An arginine sits on a strand of our target, with a glutamate just beyond it and an aspartate on a nearby loop. The target is the ATP synthase F1 complex delta/epsilon subunit N-terminal domain-containing protein from an unclassified Candidatus Omnitrophota organism, and the binder is an antibody Fv. Every structure and change in binding we discuss is a prediction, not a measurement.

Target: MPIINIISIHKVIYKGRAESIILPGDTGVFEVMAFHKNIMSRLLRGNIEVDGTHFPIARGVVKVEGNTVTAVVEEE

Starting antibody: VH: EVKLVESGGGLVKPGGSLKLSCAASGFTFSDYYMSWVRQTPEKRLEWVATIFRRGKTIYSLDSVKGRFTFFRDNARNTLYLQMSSLRSEDTAMYFCSRDGPPHSLEYWGQGTLVTVSS VL: DVLMTQTPLSLPVGLGDQASISCRSSQSYLDDDGIYTVEWYLQKPGQSPKLLIYKISDRYSGVPDRFSGSGSGTDFTLKISRVEAEDLGVYYCFQVGVYINTFGGGTKLEIK

Folding the sequences together gives this model.
Amino acid sequence: MPIINIISIHKVIYKGRAESIILPGDTGVFEVMAFHKNIMSRLLRGNIEVDGTHFPIARGVVKVEGNTVTAVVEEE
Amino acid sequence: EVKLVESGGGLVKPGGSLKLSCAASGFTFSDYYMSWVRQTPEKRLEWVATIFRRGKTIYSLDSVKGRFTFFRDNARNTLYLQMSSLRSEDTAMYFCSRDGPPHSLEYWGQGTLVTVSS
Amino acid sequence: DVLMTQTPLSLPVGLGDQASISCRSSQSYLDDDGIYTVEWYLQKPGQSPKLLIYKISDRYSGVPDRFSGSGSGTDFTLKISRVEAEDLGVYYCFQVGVYINTFGGGTKLEIK
Repeated sequence: MPIINIISIHKVIYKGRAESIILPGDTGVFEVMAFHKNIMSRLLRGNIEVDGTHFPIARGVVKVEGNTVTAVVEEE
Repeated sequence: EVKLVESGGGLVKPGGSLKLSCAASGFTFSDYYMSWVRQTPEKRLEWVATIFRRGKTIYSLDSVKGRFTFFRDNARNTLYLQMSSLRSEDTAMYFCSRDGPPHSLEYWGQGTLVTVSS
Repeated sequence: DVLMTQTPLSLPVGLGDQASISCRSSQSYLDDDGIYTVEWYLQKPGQSPKLLIYKISDRYSGVPDRFSGSGSGTDFTLKISRVEAEDLGVYYCFQVGVYINTFGGGTKLEIK
């Protein structure tokens, strides 16, 4: 079960458990579920989707490591 | 309009069983987490369980594991709680609630009363 | 286990007064394995609880701006700037954690 942490330089935007996290990566939109391989990616303008809930962002970076997805973003 | 209606409560003896239902309407049931929360006679609120959208991921209080079974029927828009090996400590008003990011317990039903007494 | 210690248990106020309700968690919001968020609920007599505040400080739709939430680490506060009669009832804090979610013990807001 992934844990999603969406943060900006100012605050925590969202933190919680999720079955599915969809991310607007620079090489395409991708989905993180349980047992996803470790990666780092740039994030483009779009939405981070956490089990269907949209979190709009202007840009960012994401790290997937073990059970944790951490996205450092600028909101928009 | 979002509507949640619990049913199936009643009086049972310790060690007994009950099945609670929560009928949902006014929203796409399969898009949301659902939770059970109970309120004791002393007015304490206790979160009991959260059931994720497909019903495959379930988190619950340790004290009810092995005694309570949680499931949902997305085709019937209904959340269920099968209780067994009931104890006096399980006496409470049982609420279902619509859950999910970015908030948790957004909408609540009116509750169904479970009384476990000799 | 994450405990939420809510104080005071009872809070008598005059109408128009400011009210302040505290919750303290046994694990930090800032830790990776700690609580994810804190929410506040109001239960008026004879009613089901209602969501007031989520994500520590965000007011739910329709909640008046006299309600404000704040906190970080282990300490969280709900403030009501000018108490009205419709605000009376029992307030509960609620933490969302890694494996379990926990309510505080409740604070009854009542007329002096």

HC and LC mark the antibody's heavy and light chains, each numbered sequentially, and unmarked residues belong to the target. Each trial edits the baseline, meaning the best design so far.

## Trial 1

We begin with HC Phe52Tyr + LC Tyr29Leu. HC Phe52, in CDR-H2, rests against Arg17 and Glu19, while LC Tyr29, in CDR-L1, touches Val12. The pair is predicted to be deleterious. No reliable bound arrangement emerges, so we cannot tell whether the added hydroxyl or the lost ring is responsible.

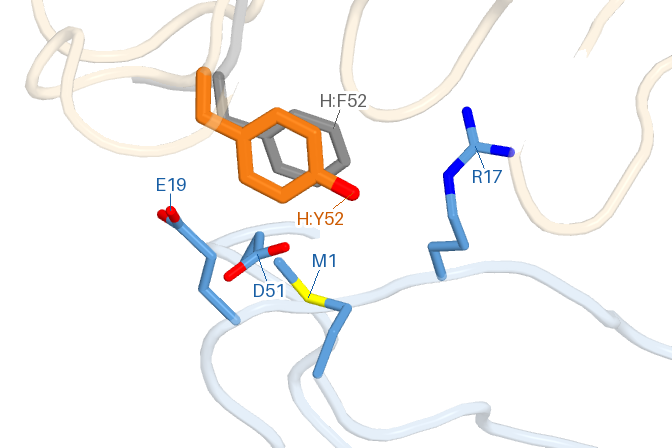
HC Phe52Tyr is overlaid on the baseline pose near Met1, Arg17, Glu19 and Asp51, with old side chains gray, new ones orange and target residues blue. Each close-up shows one of several predicted models, with close polar atoms joined by dashes; the text counts only contacts that most of the models share.

## Trial 2

Next comes HC Tyr33Thr + HC Phe52Trp + HC Pro101Val + LC Tyr36Leu. HC Tyr33, in CDR-H1, hydrogen-bonds to Asp51, and HC Phe52 meets Arg17 and Glu19. HC Pro101, in CDR-H3, touches Tyr14 and Thr53, and LC Tyr36 spans Ile3 and Lys15 through Arg17.

Predicted binding is essentially unchanged, and we keep the baseline. The threonine lets go of Asp51, the valine of Thr53 and the leucine of Ile3. The tryptophan, however, hydrogen-bonds to Asp51, which may compensate.

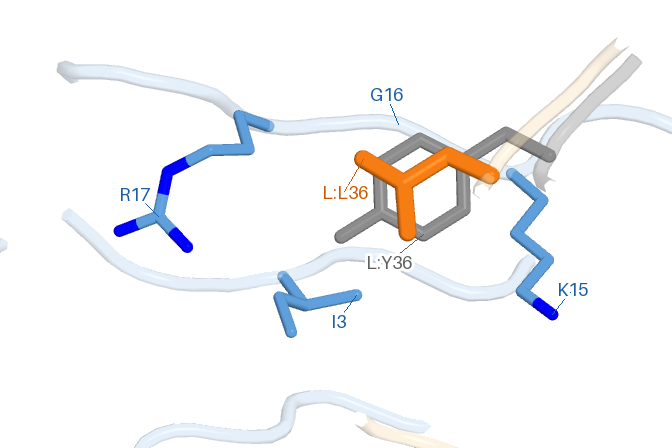
LC Tyr36Leu is shown with Ile3, Lys15, Gly16 and Arg17.

## Trial 3

HC Tyr33Phe + HC Phe52Ser changes the residue bonded to Asp51 and the ring beside Arg17 and Glu19. Predicted binding is reduced, and the complex cannot be placed with confidence. Unlike tryptophan, serine probably cannot cover this surface or replace the missing bond to Asp51.

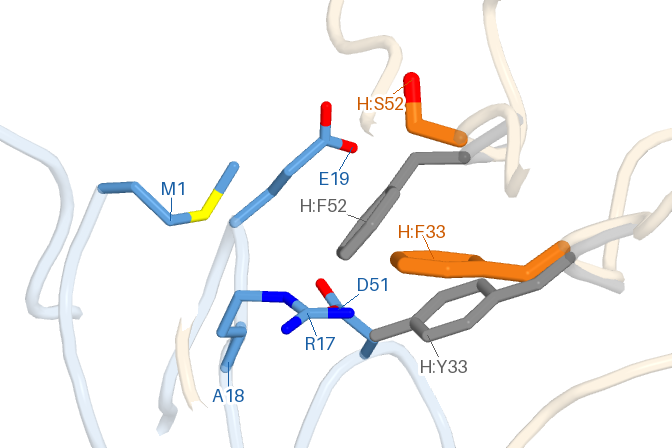
HC Tyr33Phe + HC Phe52Ser is overlaid on the baseline pose near Arg17, Glu19 and Asp51.

## Trial 4

Now consider HC Arg54Lys + HC Pro102Ile. The arginine has no steady partner, and the proline only grazes Tyr14, Thr53 and Phe55. This pair is predicted to be beneficial and becomes the baseline.

The lysine brushes Glu19 and the isoleucine settles against Thr53. HC Pro101 also reaches Val50 and shifts its backbone hydrogen bond from Thr53 to Tyr14. A closer fit of CDR-H3 to this largely nonpolar patch could explain the gain, though neither edit is tested alone.

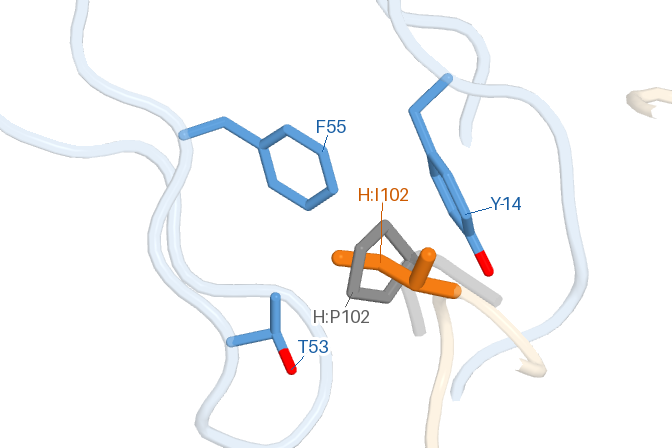
HC Pro102Ile is shown with Tyr14, Thr53 and Phe55.

## Trial 5

In HC Thr57Ser + LC Tyr99Asp, the original threonine touches Met1 and hydrogen-bonds to Glu19, while the tyrosine, in CDR-L3, lies against Arg17. Predicted binding is improved, and both edits carry forward. The serine preserves the threonine's contacts, and the aspartate forms a salt bridge with Arg17. That charge pairing is the likelier source of the gain.

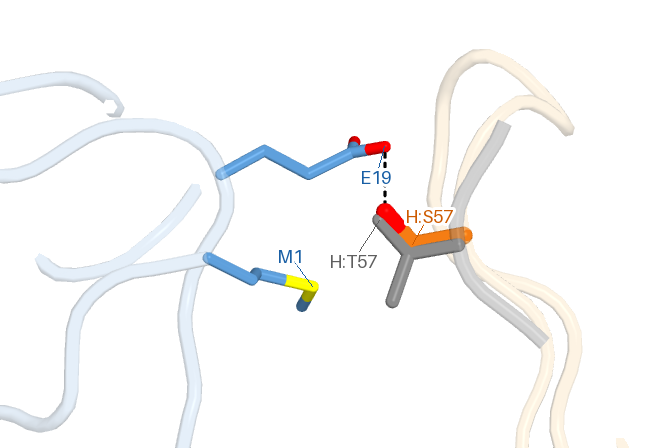
HC Thr57Ser is shown with Met1 and Glu19.

## Trial 6

HC Ile58Ala + LC Leu30Asp replaces hydrophobic residues that have no steady target contact. The combination is predicted to be deleterious. The replacements make no contact either, but HC Tyr59 leaves Arg17 and HC Arg53 loses its salt bridge with Asp51. The effect may be indirect, through the shape of the loops.

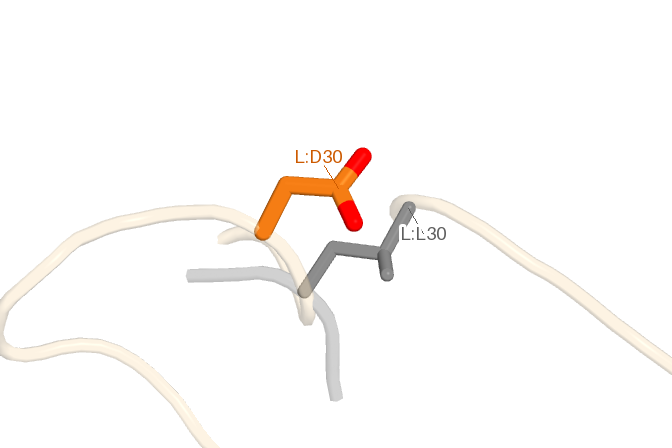
LC Leu30Asp is shown, with no target residue close enough to draw.

## Trial 7

Take HC Tyr33Ile + HC Arg53Tyr + HC Lys54Tyr + HC Ile102Met. HC Tyr33 and HC Arg53 both hold Asp51, while the lysine and isoleucine lightly touch Glu19 and the Tyr14 patch, respectively. Predicted binding is sharply reduced, with no dependable docking. Replacing both partners of Asp51 and removing positive charge beside an acidic surface is a plausible cause.

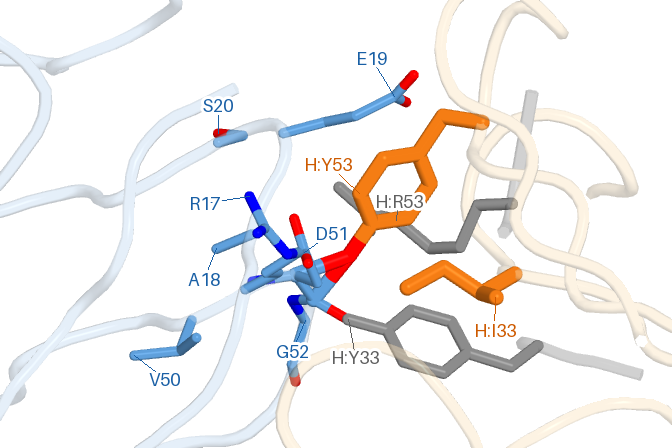
HC Arg53Tyr + HC Tyr33Ile is shown with Glu19, Val50, Asp51 and Gly52.

## Trial 8

Here we have HC Phe52Lys + HC Ser57Asn + HC Pro101Asn + LC Tyr36Leu. The phenylalanine and serine meet Met1 and Glu19, the proline sits against Tyr14, Val50 and Thr53, and the tyrosine touches Tyr14. The set is predicted to be strongly deleterious. Without a trustworthy structure, we can only suspect that polar side chains poorly replace the rings at HC 52 and HC 101.

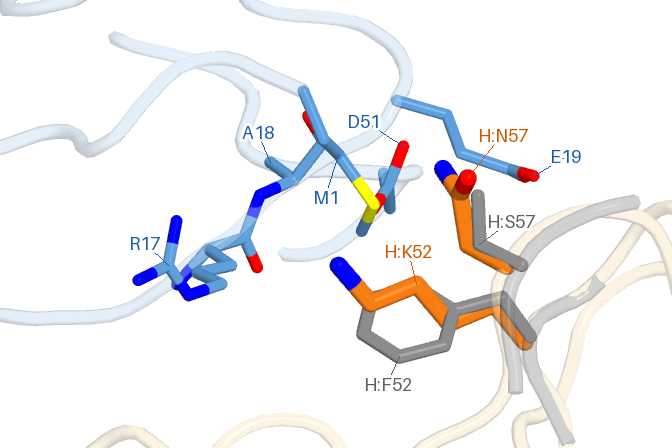
HC Phe52Lys + HC Ser57Asn is overlaid on the baseline pose near Met1, Arg17, Glu19 and Asp51.

## Trial 9

We turn to HC Lys56Arg + HC Ser57Ile + HC Asp99Ser + HC Gly100Thr. The lysine skims Glu19, and the serine touches Met1 and hydrogen-bonds to Glu19. Neither CDR-H3 residue holds the target. Predicted binding is greatly improved, and this becomes our baseline.

HC Arg56 now lies against Met1 and Glu19, and backbone hydrogen bonds link HC Arg53, HC Lys54 and HC Arg56 to Glu19. HC Ile57 and HC Ser99 have no steady partner, and HC Thr100 brushes Thr53. CDR-H2 seems to cradle the glutamate better, although the credit belongs to the whole set.

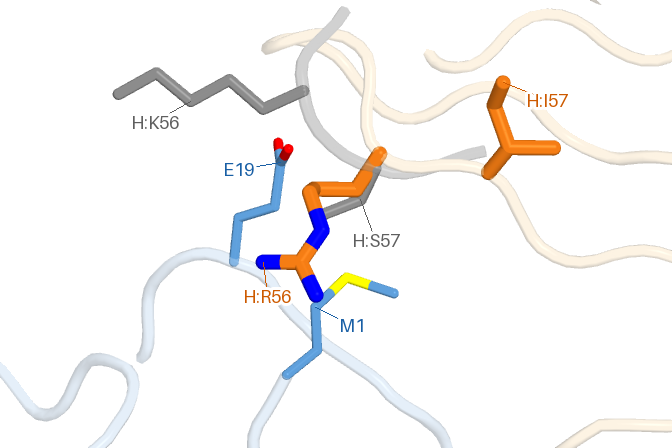
HC Lys56Arg + HC Ser57Ile is shown with Met1 and Glu19.

## Trial 10

HC Tyr59Asp + LC Tyr60Phe edits tyrosines that make no steady contact in this baseline. The change is predicted to be neutral and is not kept. Both replacements also stay clear of the target, which probably explains the tolerance.

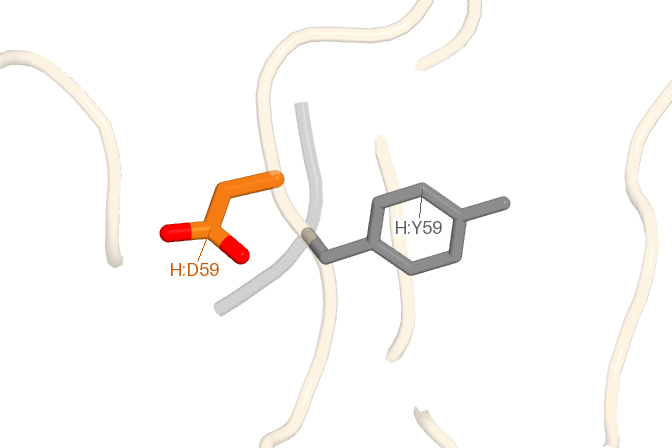
HC Tyr59Asp is shown, with no target residue near enough to draw.

## Trial 11

Next is HC Arg56Lys + LC Asp31Glu + LC Tyr36Leu + LC Thr37Ser. The arginine engages Met1 and Glu19, and the tyrosine Tyr14 and Lys15. The aspartate grazes Lys15, while the threonine has no partner.

Predicted binding is reduced. The lysine only skims Glu19, the leucine keeps just Lys15, and the other replacements make no steady contact. Thinner packing by both chains may be the cost.

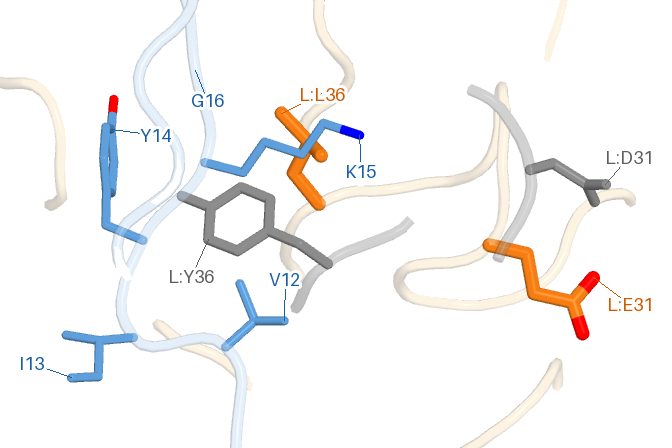
LC Tyr36Leu + LC Asp31Glu is shown with the strand from Val12 to Gly16.

## Trial 12

Consider HC Arg56Lys + HC Thr100Asn + HC Pro101Ser + LC Tyr29Trp. The arginine meets Met1 and Glu19, the threonine brushes Thr53, and the tyrosine touches Val12. The proline nestles among Tyr14, Val50, Thr53 and Phe55.

These edits are predicted to be strongly deleterious. The lysine retains Met1 and the backbone bond to Glu19, the tryptophan retains Val12, and the asparagine makes no contact. The serine gains hydrogen bonds but packs only against Val50, suggesting that polar bonds cannot replace nonpolar cover here.

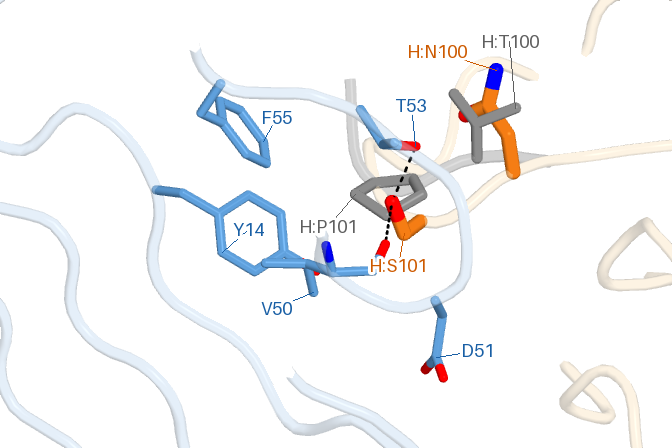
HC Pro101Ser + HC Thr100Asn is shown with Tyr14, Val50, Thr53 and Phe55.

## Trial 13

Now we try HC Arg53Met + HC Arg56Leu + LC Val98Leu + LC Asp99Arg. Both arginines bond to Glu19, and HC Arg53 also to the Asp51 backbone. The valine touches Ile3 and Lys15, and the aspartate pairs with Arg17.

Predicted binding is greatly reduced. The methionine loses the Asp51 hydrogen bond, HC Leu56 scarcely reaches Glu19, and LC Leu98 moves to Gly16. The salt bridge disappears, and placing an arginine near Arg17 probably adds repulsion.

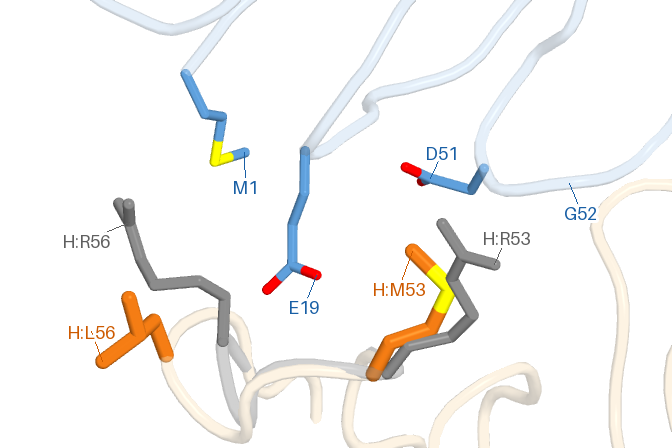
HC Arg53Met + HC Arg56Leu is shown with Met1, Glu19, Asp51 and Gly52.

## Trial 14

HC Phe52Tyr + HC Pro101Val alters the ring against Met1, Arg17 and Glu19, and the proline in the Tyr14 patch. The pair is predicted to be strongly deleterious.

The valine keeps the proline's partners. The tyrosine bonds to the Arg17 backbone but stops packing against Met1 and Arg17. Tyrosine here also accompanied the setback in trial 1, so its hydroxyl is a suspect, though losing proline's rigidity could matter too.

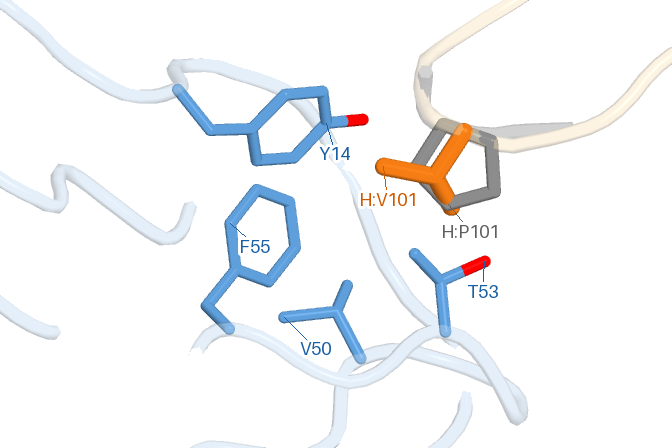
HC Pro101Val is shown with Tyr14, Val50, Thr53 and Phe55.

## Trial 15

In HC Arg53Gly + LC Tyr29Asn + LC Gly97Asp + LC Asp99Glu, the original arginine holds Glu19 and Asp51, and the tyrosine touches Val12. The glycine has no steady partner, and the aspartate pairs with Arg17.

Predicted binding is sharply reduced. LC Glu99 preserves the salt bridge, and LC Asp97 finds no partner. HC Gly53 keeps the backbone bond to Glu19 but releases Asp51, while LC Asn29 leaves Val12. Those lost side-chain contacts are likely contributors.

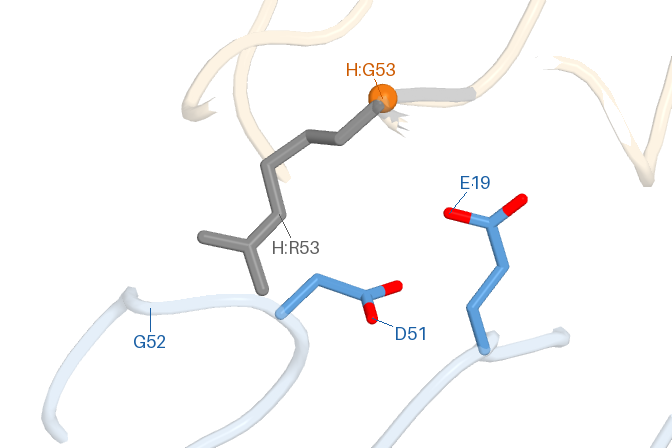
HC Arg53Gly is shown with Glu19, Asp51 and Gly52.

## Trial 16

We come to HC Arg56Lys + HC Ser99Ala + HC Pro101Val + LC Tyr29Leu. The arginine engages Met1 and Glu19, the serine has no partner, the proline fills the Tyr14 patch, and the tyrosine touches Val12.

The set is predicted to be strongly deleterious. The lysine merely grazes Glu19, the alanine stays out of contact, and the leucine misses Val12. The valine gains a backbone bond to Tyr14 but loses Phe55. Several small losses probably add up.

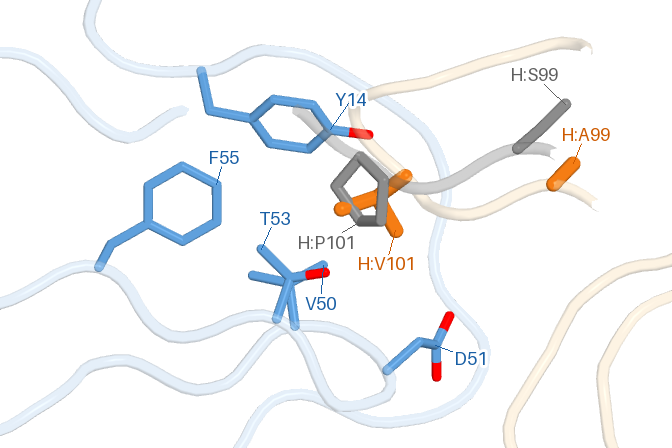
HC Pro101Val + HC Ser99Ala is shown with Tyr14, Val50, Thr53 and Phe55.

## What this target wants

The best design comes from trial 9, with a confidently modelled interface and predicted binding greatly improved over the start. It carries HC Arg54Lys + HC Lys56Arg + HC Thr57Ile + HC Asp99Ser + HC Gly100Thr + HC Pro102Ile + LC Tyr99Asp.

Final antibody: VH: EVKLVESGGGLVKPGGSLKLSCAASGFTFSDYYMSWVRQTPEKRLEWVATIFRKGRIIYSLDSVKGRFTFFRDNARNTLYLQMSSLRSEDTAMYFCSRSTPIHSLEYWGQGTLVTVSS VL: DVLMTQTPLSLPVGLGDQASISCRSSQSYLDDDGIYTVEWYLQKPGQSPKLLIYKISDRYSGVPDRFSGSGSGTDFTLKISRVEAEDLGVYYCFQVGVDINTFGGGTKLEIK

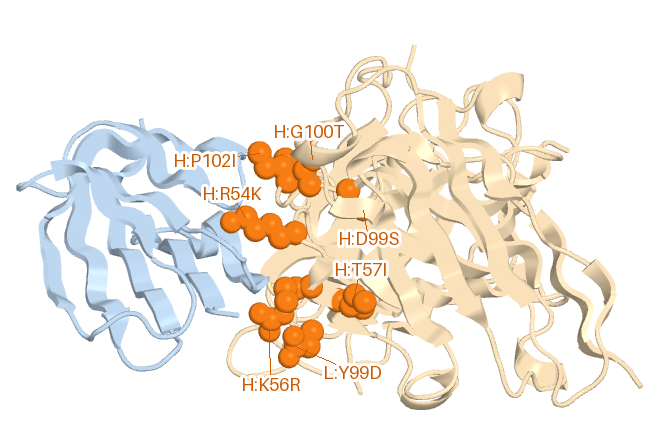
The whole final complex has the target in pale blue, the binder in pale orange and side chains that differ from the start as orange spheres.

Because edits always came in groups, the preference at each position is an inference. The predictions favor a basic CDR-H2 around Glu19, with arginine at HC 53 and HC 56 and lysine at HC 54. Asp51 is held by HC Arg53 and HC Tyr33. Arg17 is suited by an acid at LC 99, with phenylalanine at HC 52 and isoleucine at HC 58 packed alongside.

For the patch formed by Tyr14, Val50, Thr53 and Phe55, they favor nonpolar cover from HC Pro101 and HC Ile102. LC Tyr29 and LC Tyr36 lay aromatic rings along the strand bearing Val12, Tyr14 and Lys15, and LC Val98 adds packing against Ile3.

The predictions argue against positive charge facing Arg17, removing the partners of Asp51, replacing HC Arg56, or putting polar side chains at HC 52 or HC 101. Here, extra hydrogen bonds do not appear to make up for lost packing.